Designing a minibinder against the pilus assembly protein TadE

The target is the pilus assembly protein TadE from Paenibacillaceae.

Target sequence: MIMVFPFMVFFMFQPFLTEIVHMRGVVLEQTTHKYAKLAAREGYLSPTLINQMKADLQALNFNTTPLVVAGTTGGRVARGTDVNITVQYPVGNMFILMNWFGSDSPSGNYKFSATEMSEYIP

Starting binder sequence: DKEFIKIFLKLVKAAIKFFKDERKKLLKYLKKLEKEDDDDDDEEGKERIKEFEERTSRFLKRLQRIAAFVAALLAS

In silico complex, binder last:
């Protein structure tokens, strides 16, 4: 009785949880590309753009505290120079409802990169 | 027994509501991004969103059928 119901819950919900985790990965990927294009238009990945990216993800129930955003942040680069964004997010933070990956959870980060050519004309 | 089944039904219903809400948020955002980037050639990305929508709809229907079955057992 007790042992059967945890397995029933797992198999009932596991396919849906898998789809949600996968699409949260797609959200991170597509958001990375969105902000690469915006950064290219401005000429770099500005602090304002980083804050906007975090706000977009927070609205989708992402905990952005462990979110790592890196890239071309040192100032505007001229038209024709690449603007890069790298976004990293812990694998464990994709599983907000289940502890099925407790002590056996894969460690590591999702990593998404995008590169766009700067459109900034000094 | 009936108390355990009542708790199970309550959990299933709460999970259905949560997954419906999460599914809705993710779809709305991804469709918004697709619309803002409509001139892109990312047909593969559009198909991924469509497949997610269809698979999760079928899964939600299955969960709703299970909840209805369990509710019928409680009523008997």
């Amino acid at each position: 009785m007790i042992m059967v119901f945890p397995f029933m819950v797992f198999f009932m919900f596991q396919p849906f949880l898998t789809e949600i985790v996968h699409m949260r990965g797609v959200v991170l990927e597509q958001t990375t590309h969105k902000y690469a294009k915006l950064a290219a238009r401005e000429g770099y990945l500005s602090p304002t753009l980083i804050n906007q990216m975090k706000a977009d993800l927070q609205a989708l129930n992402f905990n952005t505290t462990p979110l790592v955003v890196a890239g071309t942040t040192g100032g505007r680069v001229a038209r024709g120079t690449d603007v890069n964004i790298t976004v990293q997010y812990p694998v464990g933070n994709m599983f907000i409802l289940m502890n099925w990956f407790g002590s056996d959870s894969p460690s590591g980060n999702y990593k998404f990169s995008a590169t766009e050519m700067s459109e900034y004309i000094p | 027994d009936k108390e355990f089944i009542k708790i199970f039904l309550k959990l299933v219903k709460a999970a259905i509501k949560f997954f419906k809400d999460e599914r809705k948020k993710l779809l709305k955002y991804l469709k918004k991004l697709e619309k803002e980037d409509d001139d892109d050639d990312d047909e593969e990305g559009k198909e991924r969103i469509k497949e997610f929508e269809e698979r999760t709809s079928r899964f939600l229907k299955r969960l709703q059928r299970i909840a209805a079955f369990v509710a019928a057992l409680l009523a008997s």

All structures and effects on binding here are a prediction model's estimates, not measurements.

1. Q: Binder L11, in helix 1, has no lasting contact with the target. Would the L11->I variant be a stronger or a weaker candidate for binding? A: Neither; it is predicted to be equivalent. Isoleucine also stays clear of the target. The starting design remains the running best, and edits carry forward only when a variant improves on the running best.

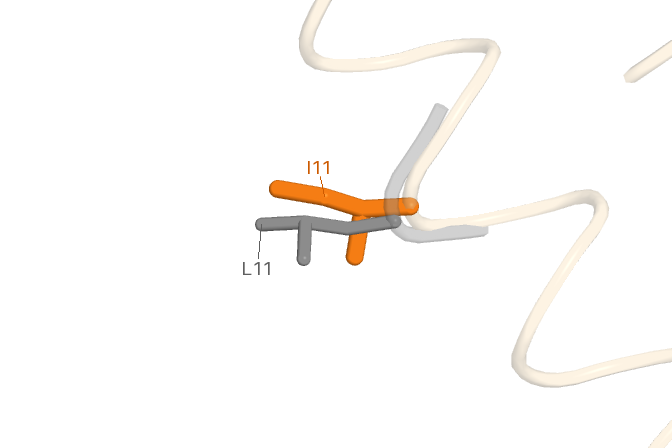
The L11->I edit, old side chain gray and new orange; target residues, blue in these close-ups, are too distant to appear here. These views use one predicted model apiece and draw its polar contacts as dashes; the discussion ignores those that don't recur across predictions.

2. Q: Binder F19 rests against target F13, F16, L17 and L97; binder E22 meets target I20, R24 and N61; binder R48 meets target V26 and E29; loop residue D40 has no partner. Claim: the F19->R, E22->D, D40->S, R48->E variant and the running best bind about equally. True or false? A: False; it is predicted to bind worse. R19 loses target L97, D22 keeps only the R24 salt bridge, and E48 turns to target H22. Placing a charge among hydrophobic residues, or an acid near target E29, may be costly.

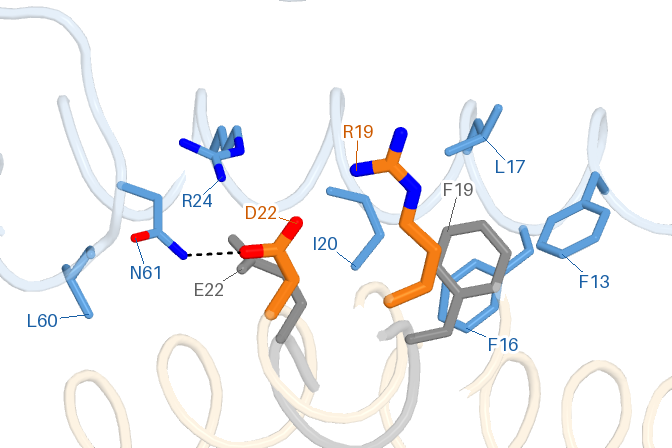
F19->R and E22->D, with target F13, F16, L17, I20, R24 and N61.

3. Q: Binder L33 touches target Q30 and K34. In helix 2, R48 meets target V26 and E29, F59 covers target P15 and F16, and I66 touches target M12. Gain, loss or no change from L33->K, R48->P, F59->M and I66->W? A: A predicted loss. K33 keeps only target Q30 and P48 disengages, although M59 adds target E19 and W66 adds target M8. Proline may disturb the helix, but its effect is not isolated.

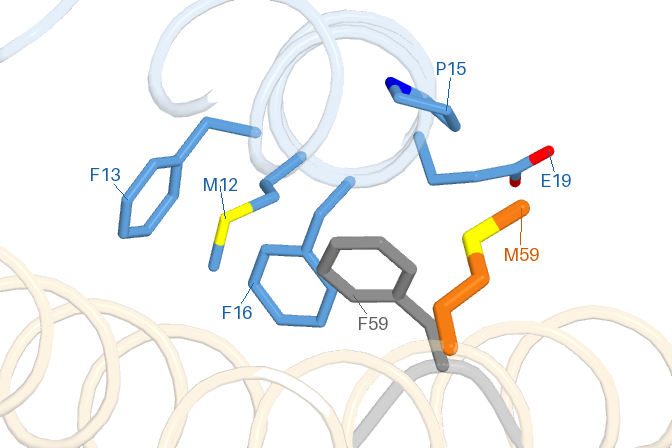
F59->M, with target M12, F13, P15, F16 and E19.

4. Q: Binder L60, in helix 2, leans on target F16. What is your verdict on L60->I: a help, a hindrance, or neither? A: Neither, by the prediction. Isoleucine only grazes F16, suggesting that close packing here is dispensable.

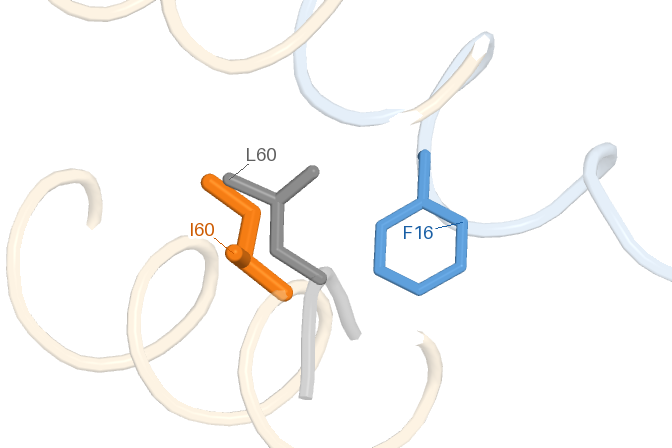
Binder L60->I beside target F16.

5. Q: Binder F4 touches target F5, binder V12 touches target M12, and binder R48 meets target V26 and E29, while D40 is free. Would the F4->E, V12->A, D40->E, R48->K variant be a stronger or a weaker candidate? A: Neither; modelled binding is about equal. E4 moves to target I2, A12 and K48 merely brush target F13 and M23 respectively, and E40 stays free. The salt bridge to E29 appears expendable.

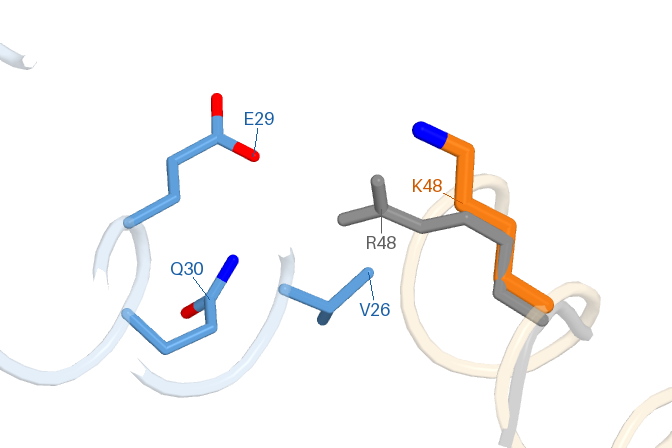
R48->K, with target V26, E29 and Q30.

6. Q: Binder L26 contacts target I20 and R24. In helix 2, I49 grazes target M23, F52 covers target E19, I20 and M23, and F59 covers target P15 and F16. Claim: L26->F, I49->L, F52->I and F59->N together leave binding about equal. True or false? A: True, as computed. F26 finds target M23 and V27, I52 finds target H22 and V26, L49 disengages, and N59 just reaches target E19. The new packing may offset what is lost.

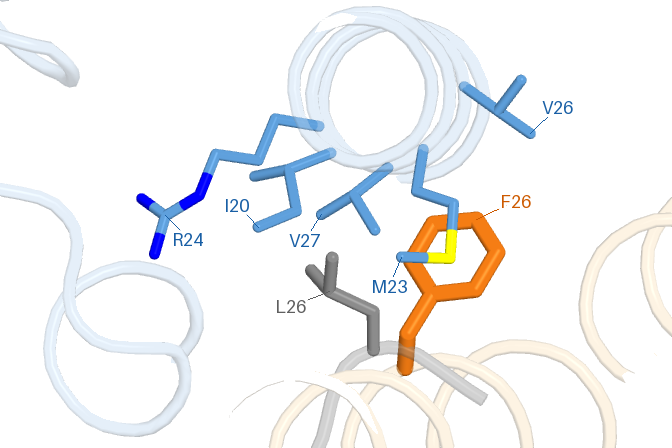
L26->F, with target I20, M23, R24, V26 and V27.

7. Q: Binder Y29, in helix 1, lies against target V27, D56 and L60 and hydrogen bonds to target T31. Gain, loss or no change from Y29->V? A: A loss in predicted binding. Valine keeps only L60, probably lacking the reach for the rest, and has no hydroxyl to offer T31. Binder L30 and R48 also lose their links to target Q30 and E29.

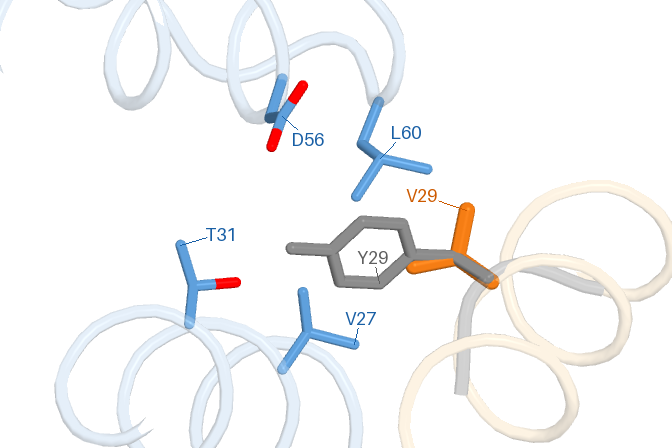
Y29->V, with target V27, T31, D56 and L60.

8. Q: Binder K25, in helix 1, skims target A59, L60 and N61. Is K25->M a help, a hindrance, or neither? A: Neither, really, in the model. Methionine settles against L60 and N61, but this packing may be too peripheral to matter.

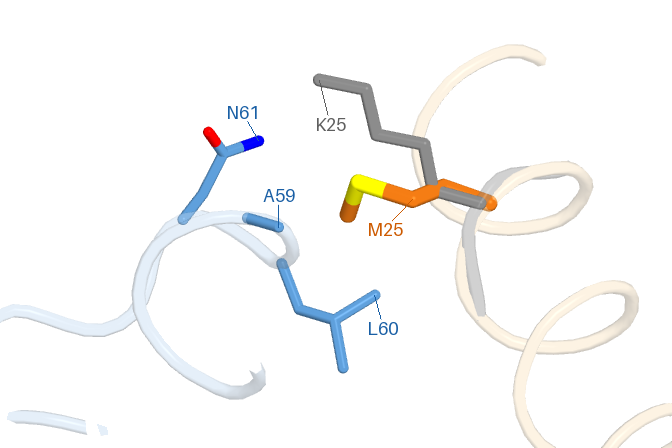
K25->M, with target A59, L60 and N61.

9. Q: Binder Y29 engages target V27, T31, D56 and L60, and the binder's D40 is free. In helix 2, T56 touches target F16 and E19, and F59 target P15 and F16. Would Y29->F, D40->W, T56->V and F59->Y make a stronger or a weaker candidate? A: Far weaker, the prediction says. F29 keeps the packing but loses the T31 hydrogen bond. W40 hydrogen bonds to target Q30, V56 loses target E19, and Y59 keeps its partners. The missing hydroxyl at position 29 is a plausible cause, though the other edits may contribute.

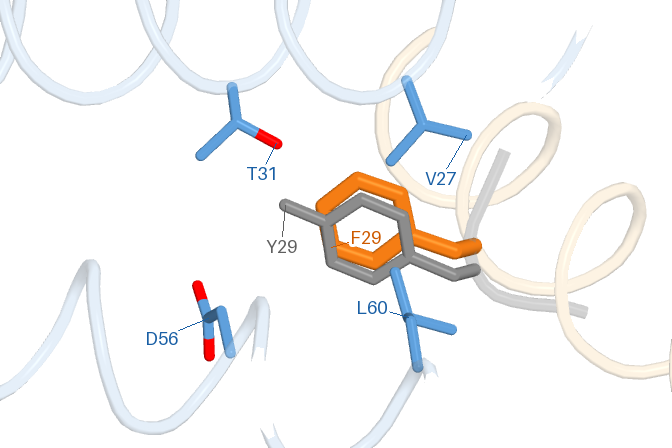
Y29->F, with target V27, T31, D56 and L60.

10. Q: Binder F4 touches target F5, binder L30 touches target V27 and Q30, and binder D37 and R55 form salt bridges with target K37 and E19. Claim: F4->K, L30->W, D37->W and R55->K together leave binding about equal. True or false? A: False; the variant is expected to bind worse. K4 scarcely reaches F5, W30 covers target M23, V26 and Q30, and W37 trades its salt bridge for target Q30, H33 and K34. K55 still pairs with E19. Bulky rings may suit the polar stretch around Q30 poorly, though no edit is isolated.

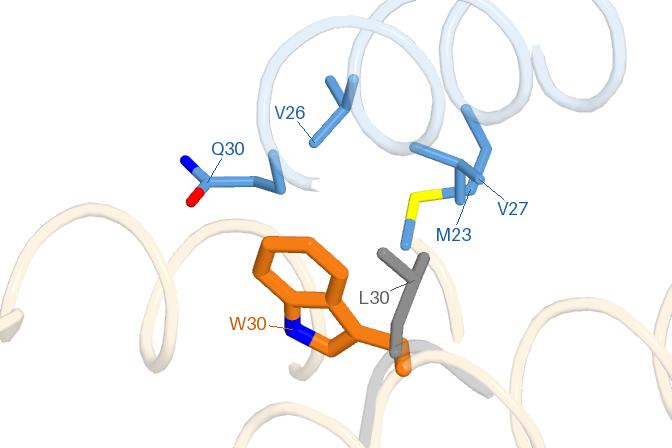
L30->W, with target M23, V26, V27 and Q30.

11. Q: Return to binder Y29 and its target partners V27, T31, D56 and L60. Gain, loss or no change from Y29->L? A: A large predicted loss. Leucine holds V27 and L60 but gives up D56 and T31, and binder L30 loses target Q30. Hydrophobicity alone seems insufficient here. The contacts do not explain why leucine fares worse than valine.

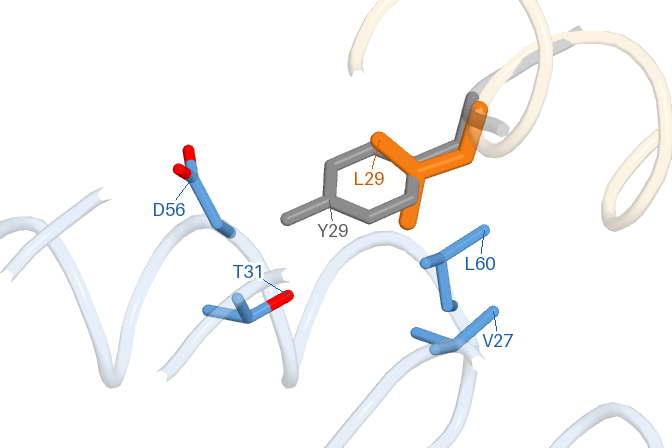
Y29->L, with target V27, T31, D56 and L60.

12. Q: Binder F4 meets target F5, Y29 fills the site around target T31, L33 touches target Q30 and K34, and R55 pairs with target E19. Your verdict on F4->Y, Y29->Q, L33->K and R55->K: help, hindrance, or neither? A: A severe hindrance to modelled binding. The binder cannot be placed reliably, so no new contacts can be read. Losing Y29 is a likely contributor, given the single edits there.

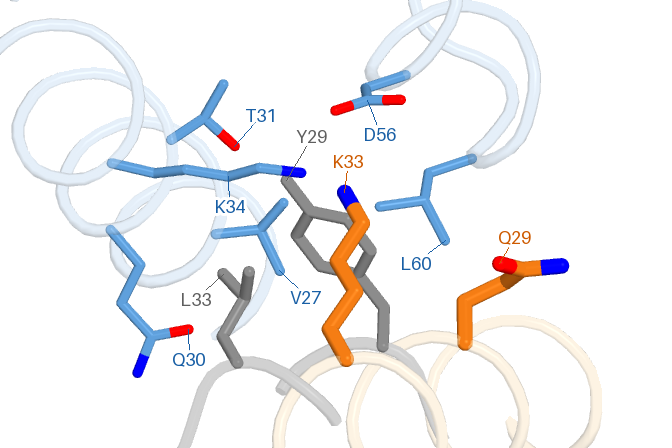
L33->K and Y29->Q, with target V27, Q30, T31, K34, D56 and L60.

13. Q: In binder helix 1, F4 touches target F5, L11 is free, and A15 touches target F13; binder R48 meets target V26 and E29. Would F4->E, L11->I, A15->L and R48->K make a stronger or a weaker candidate? A: Stronger, by the prediction, and all four edits enter the running best. L15 spans target F13 and W100, and binder I16 also reaches F13. E4 meets target I2, I11 stays free, and K48 brushes target M23 and V26. The other three edits appear in earlier neutral variants, so added hydrophobic bulk at position 15 may matter, but it is not tested alone.

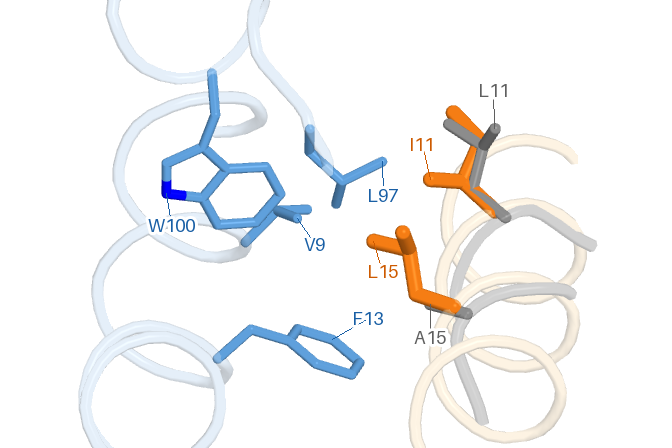
A15->L and L11->I, with target V9, F13, L97 and W100.

14. Q: Binder F8 covers target F5, M8, V9 and M12; E22 meets target I20, R24, N61 and I96; Y29 fills the site around target T31; and L63 touches target M12, F13 and F16. Claim: the F8->W, E22->S, Y29->N, L63->F variant and the running best bind about equally. True or false? A: False; computed binding is far worse. No dependable arrangement of the complex emerges. Asparagine is probably too short to replace Y29, though the other edits may add to the damage.

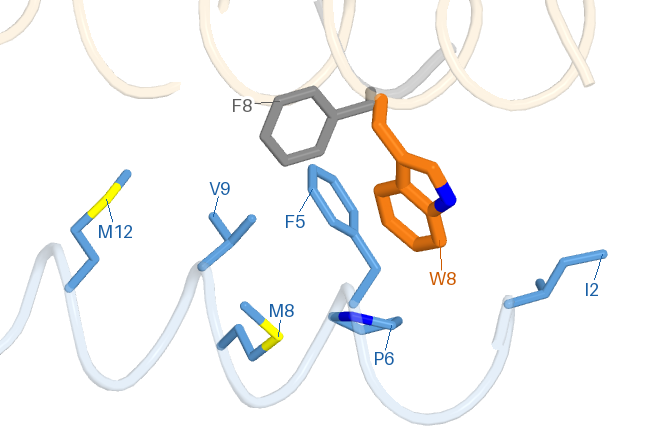
F8->W, with target I2, F5, P6, M8, V9 and M12.

15. Q: D37, in the binder's loop, forms a salt bridge with target K37. Gain, loss or no change from D37->N? A: No appreciable change is predicted. Neutral asparagine hardly contacts the lysine. The bridge may be worth little, as is common where water competes for the charges.

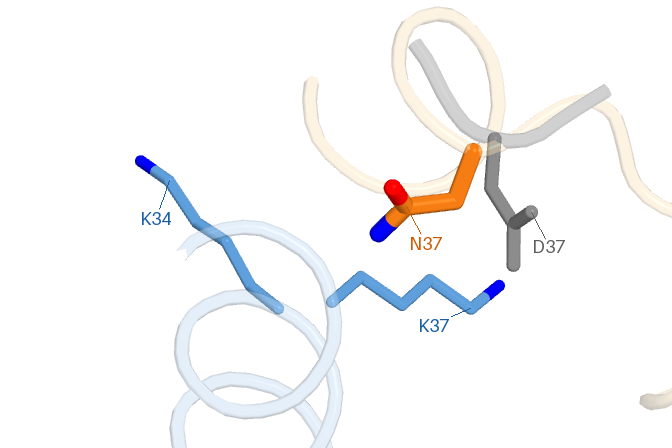
D37->N, with target K34 and K37.

16. Q: Binder F18 touches target I96 and L97. In helix 2, T56 and F59 share target F16 and E19, F59 also covers target P15, and R62 is free. Are F18->Y, T56->S, F59->G and R62->G together a help, a hindrance, or neither? A: A predicted hindrance. Y18 keeps only L97, S56 and G59 merely graze F16, and binder L15 and R23 lose target W100 and F16. Binder K25 and K48 gain target L60 and E29. Since an earlier variant tolerates asparagine at position 59, glycines loosening the helix may matter more than the missing ring.

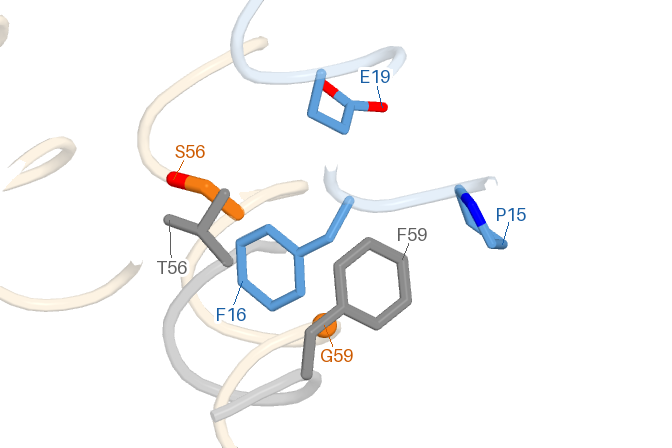
F59->G and T56->S, with target P15, F16 and E19.

17. Q: Binder L26, in helix 1, sits against target I20 and R24. Would the L26->Y variant be a stronger or a weaker candidate? A: Stronger, as modelled, and it becomes the running best. Tyrosine contacts target M23, R24, V27, L60 and F62 and hydrogen bonds to R24. The binder shifts: its I7 gains target F5, its L15 exchanges target W100 for M12 and F16, and its E4 and V12 lose target I2 and F13. A ring with a polar tip probably suits this mixed surface. Phenylalanine here brings no gain in variant 6, though other edits blur that comparison.

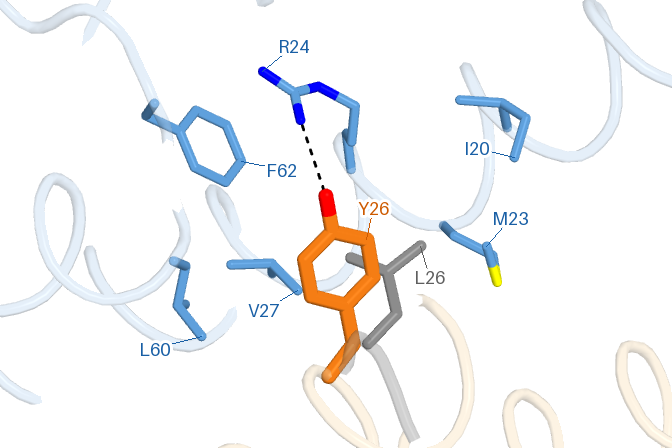
L26->Y, with target I20, M23, R24, V27, L60 and F62.

18. Q: Binder V70, in helix 2, has no regular target partner. Claim: the V70->T variant and the running best bind about equally. True or false? A: True, according to the prediction. Threonine is similar in shape and likewise stays off the interface.

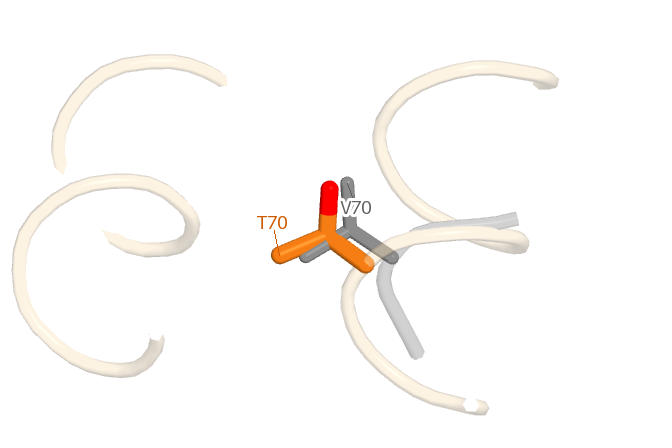
V70->T, with no target residue near enough to draw.

19. Q: Binder F69, in the same helix, also makes no sustained target contact. Gain, loss or no change from F69->T? A: Essentially no change in expected binding. Threonine finds no partner either, so the ring seems unnecessary for the interface.

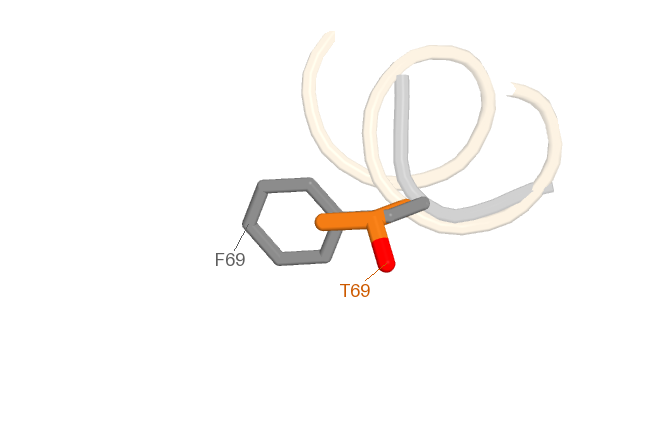
F69->T, with no target residue within drawing range.

The best design overall is variant 17, which carries F4->E, L11->I, A15->L, L26->Y and R48->K. It is predicted to bind far better than the start, with a confidently modelled interface.

Final binder sequence: DKEEIKIFLKIVKALIKFFKDERKKYLKYLKKLEKEDDDDDDEEGKEKIKEFEERTSRFLKRLQRIAAFVAALLAS

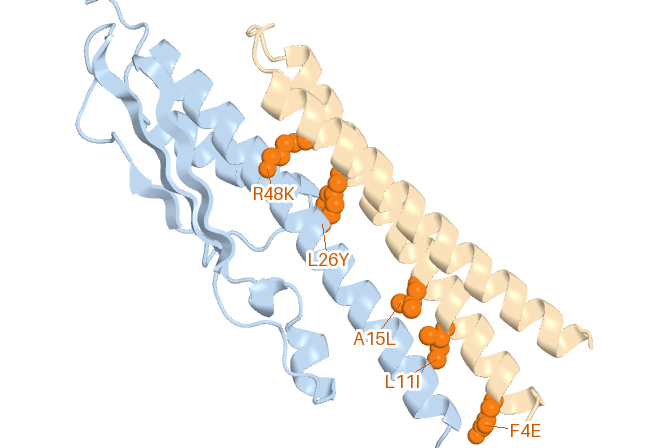
The whole final complex, target pale blue and binder pale orange, with side chains that differ from the start as orange spheres.

What does this target want from a binder? The predictions favor tyrosines at binder positions 26 and 29, both packing against target V27 and L60, with hydrogen bonds to target R24 and T31 respectively. Single edits support both choices. The favored design also lays hydrophobic F8, V12, L15, F18, F19, F52, F59 and L63 along the target helix from F5 to V26, although their individual shares are untested.

Complementary charges border this core: binder E36, D37, D38 and D42 face target K34, K37 and R41, while binder K48 and R55 pair with target E29 and E19. The bridges from positions 37 and 48 each appear dispensable, and the single edits at binder positions 11, 25, 60, 69 and 70 change little. Above all, the predictions favor leaving Y29 in place. More tentatively, because those edits come in groups, they favor avoiding proline or glycine in helix 2, a charge at binder position 19, and tryptophans near target Q30.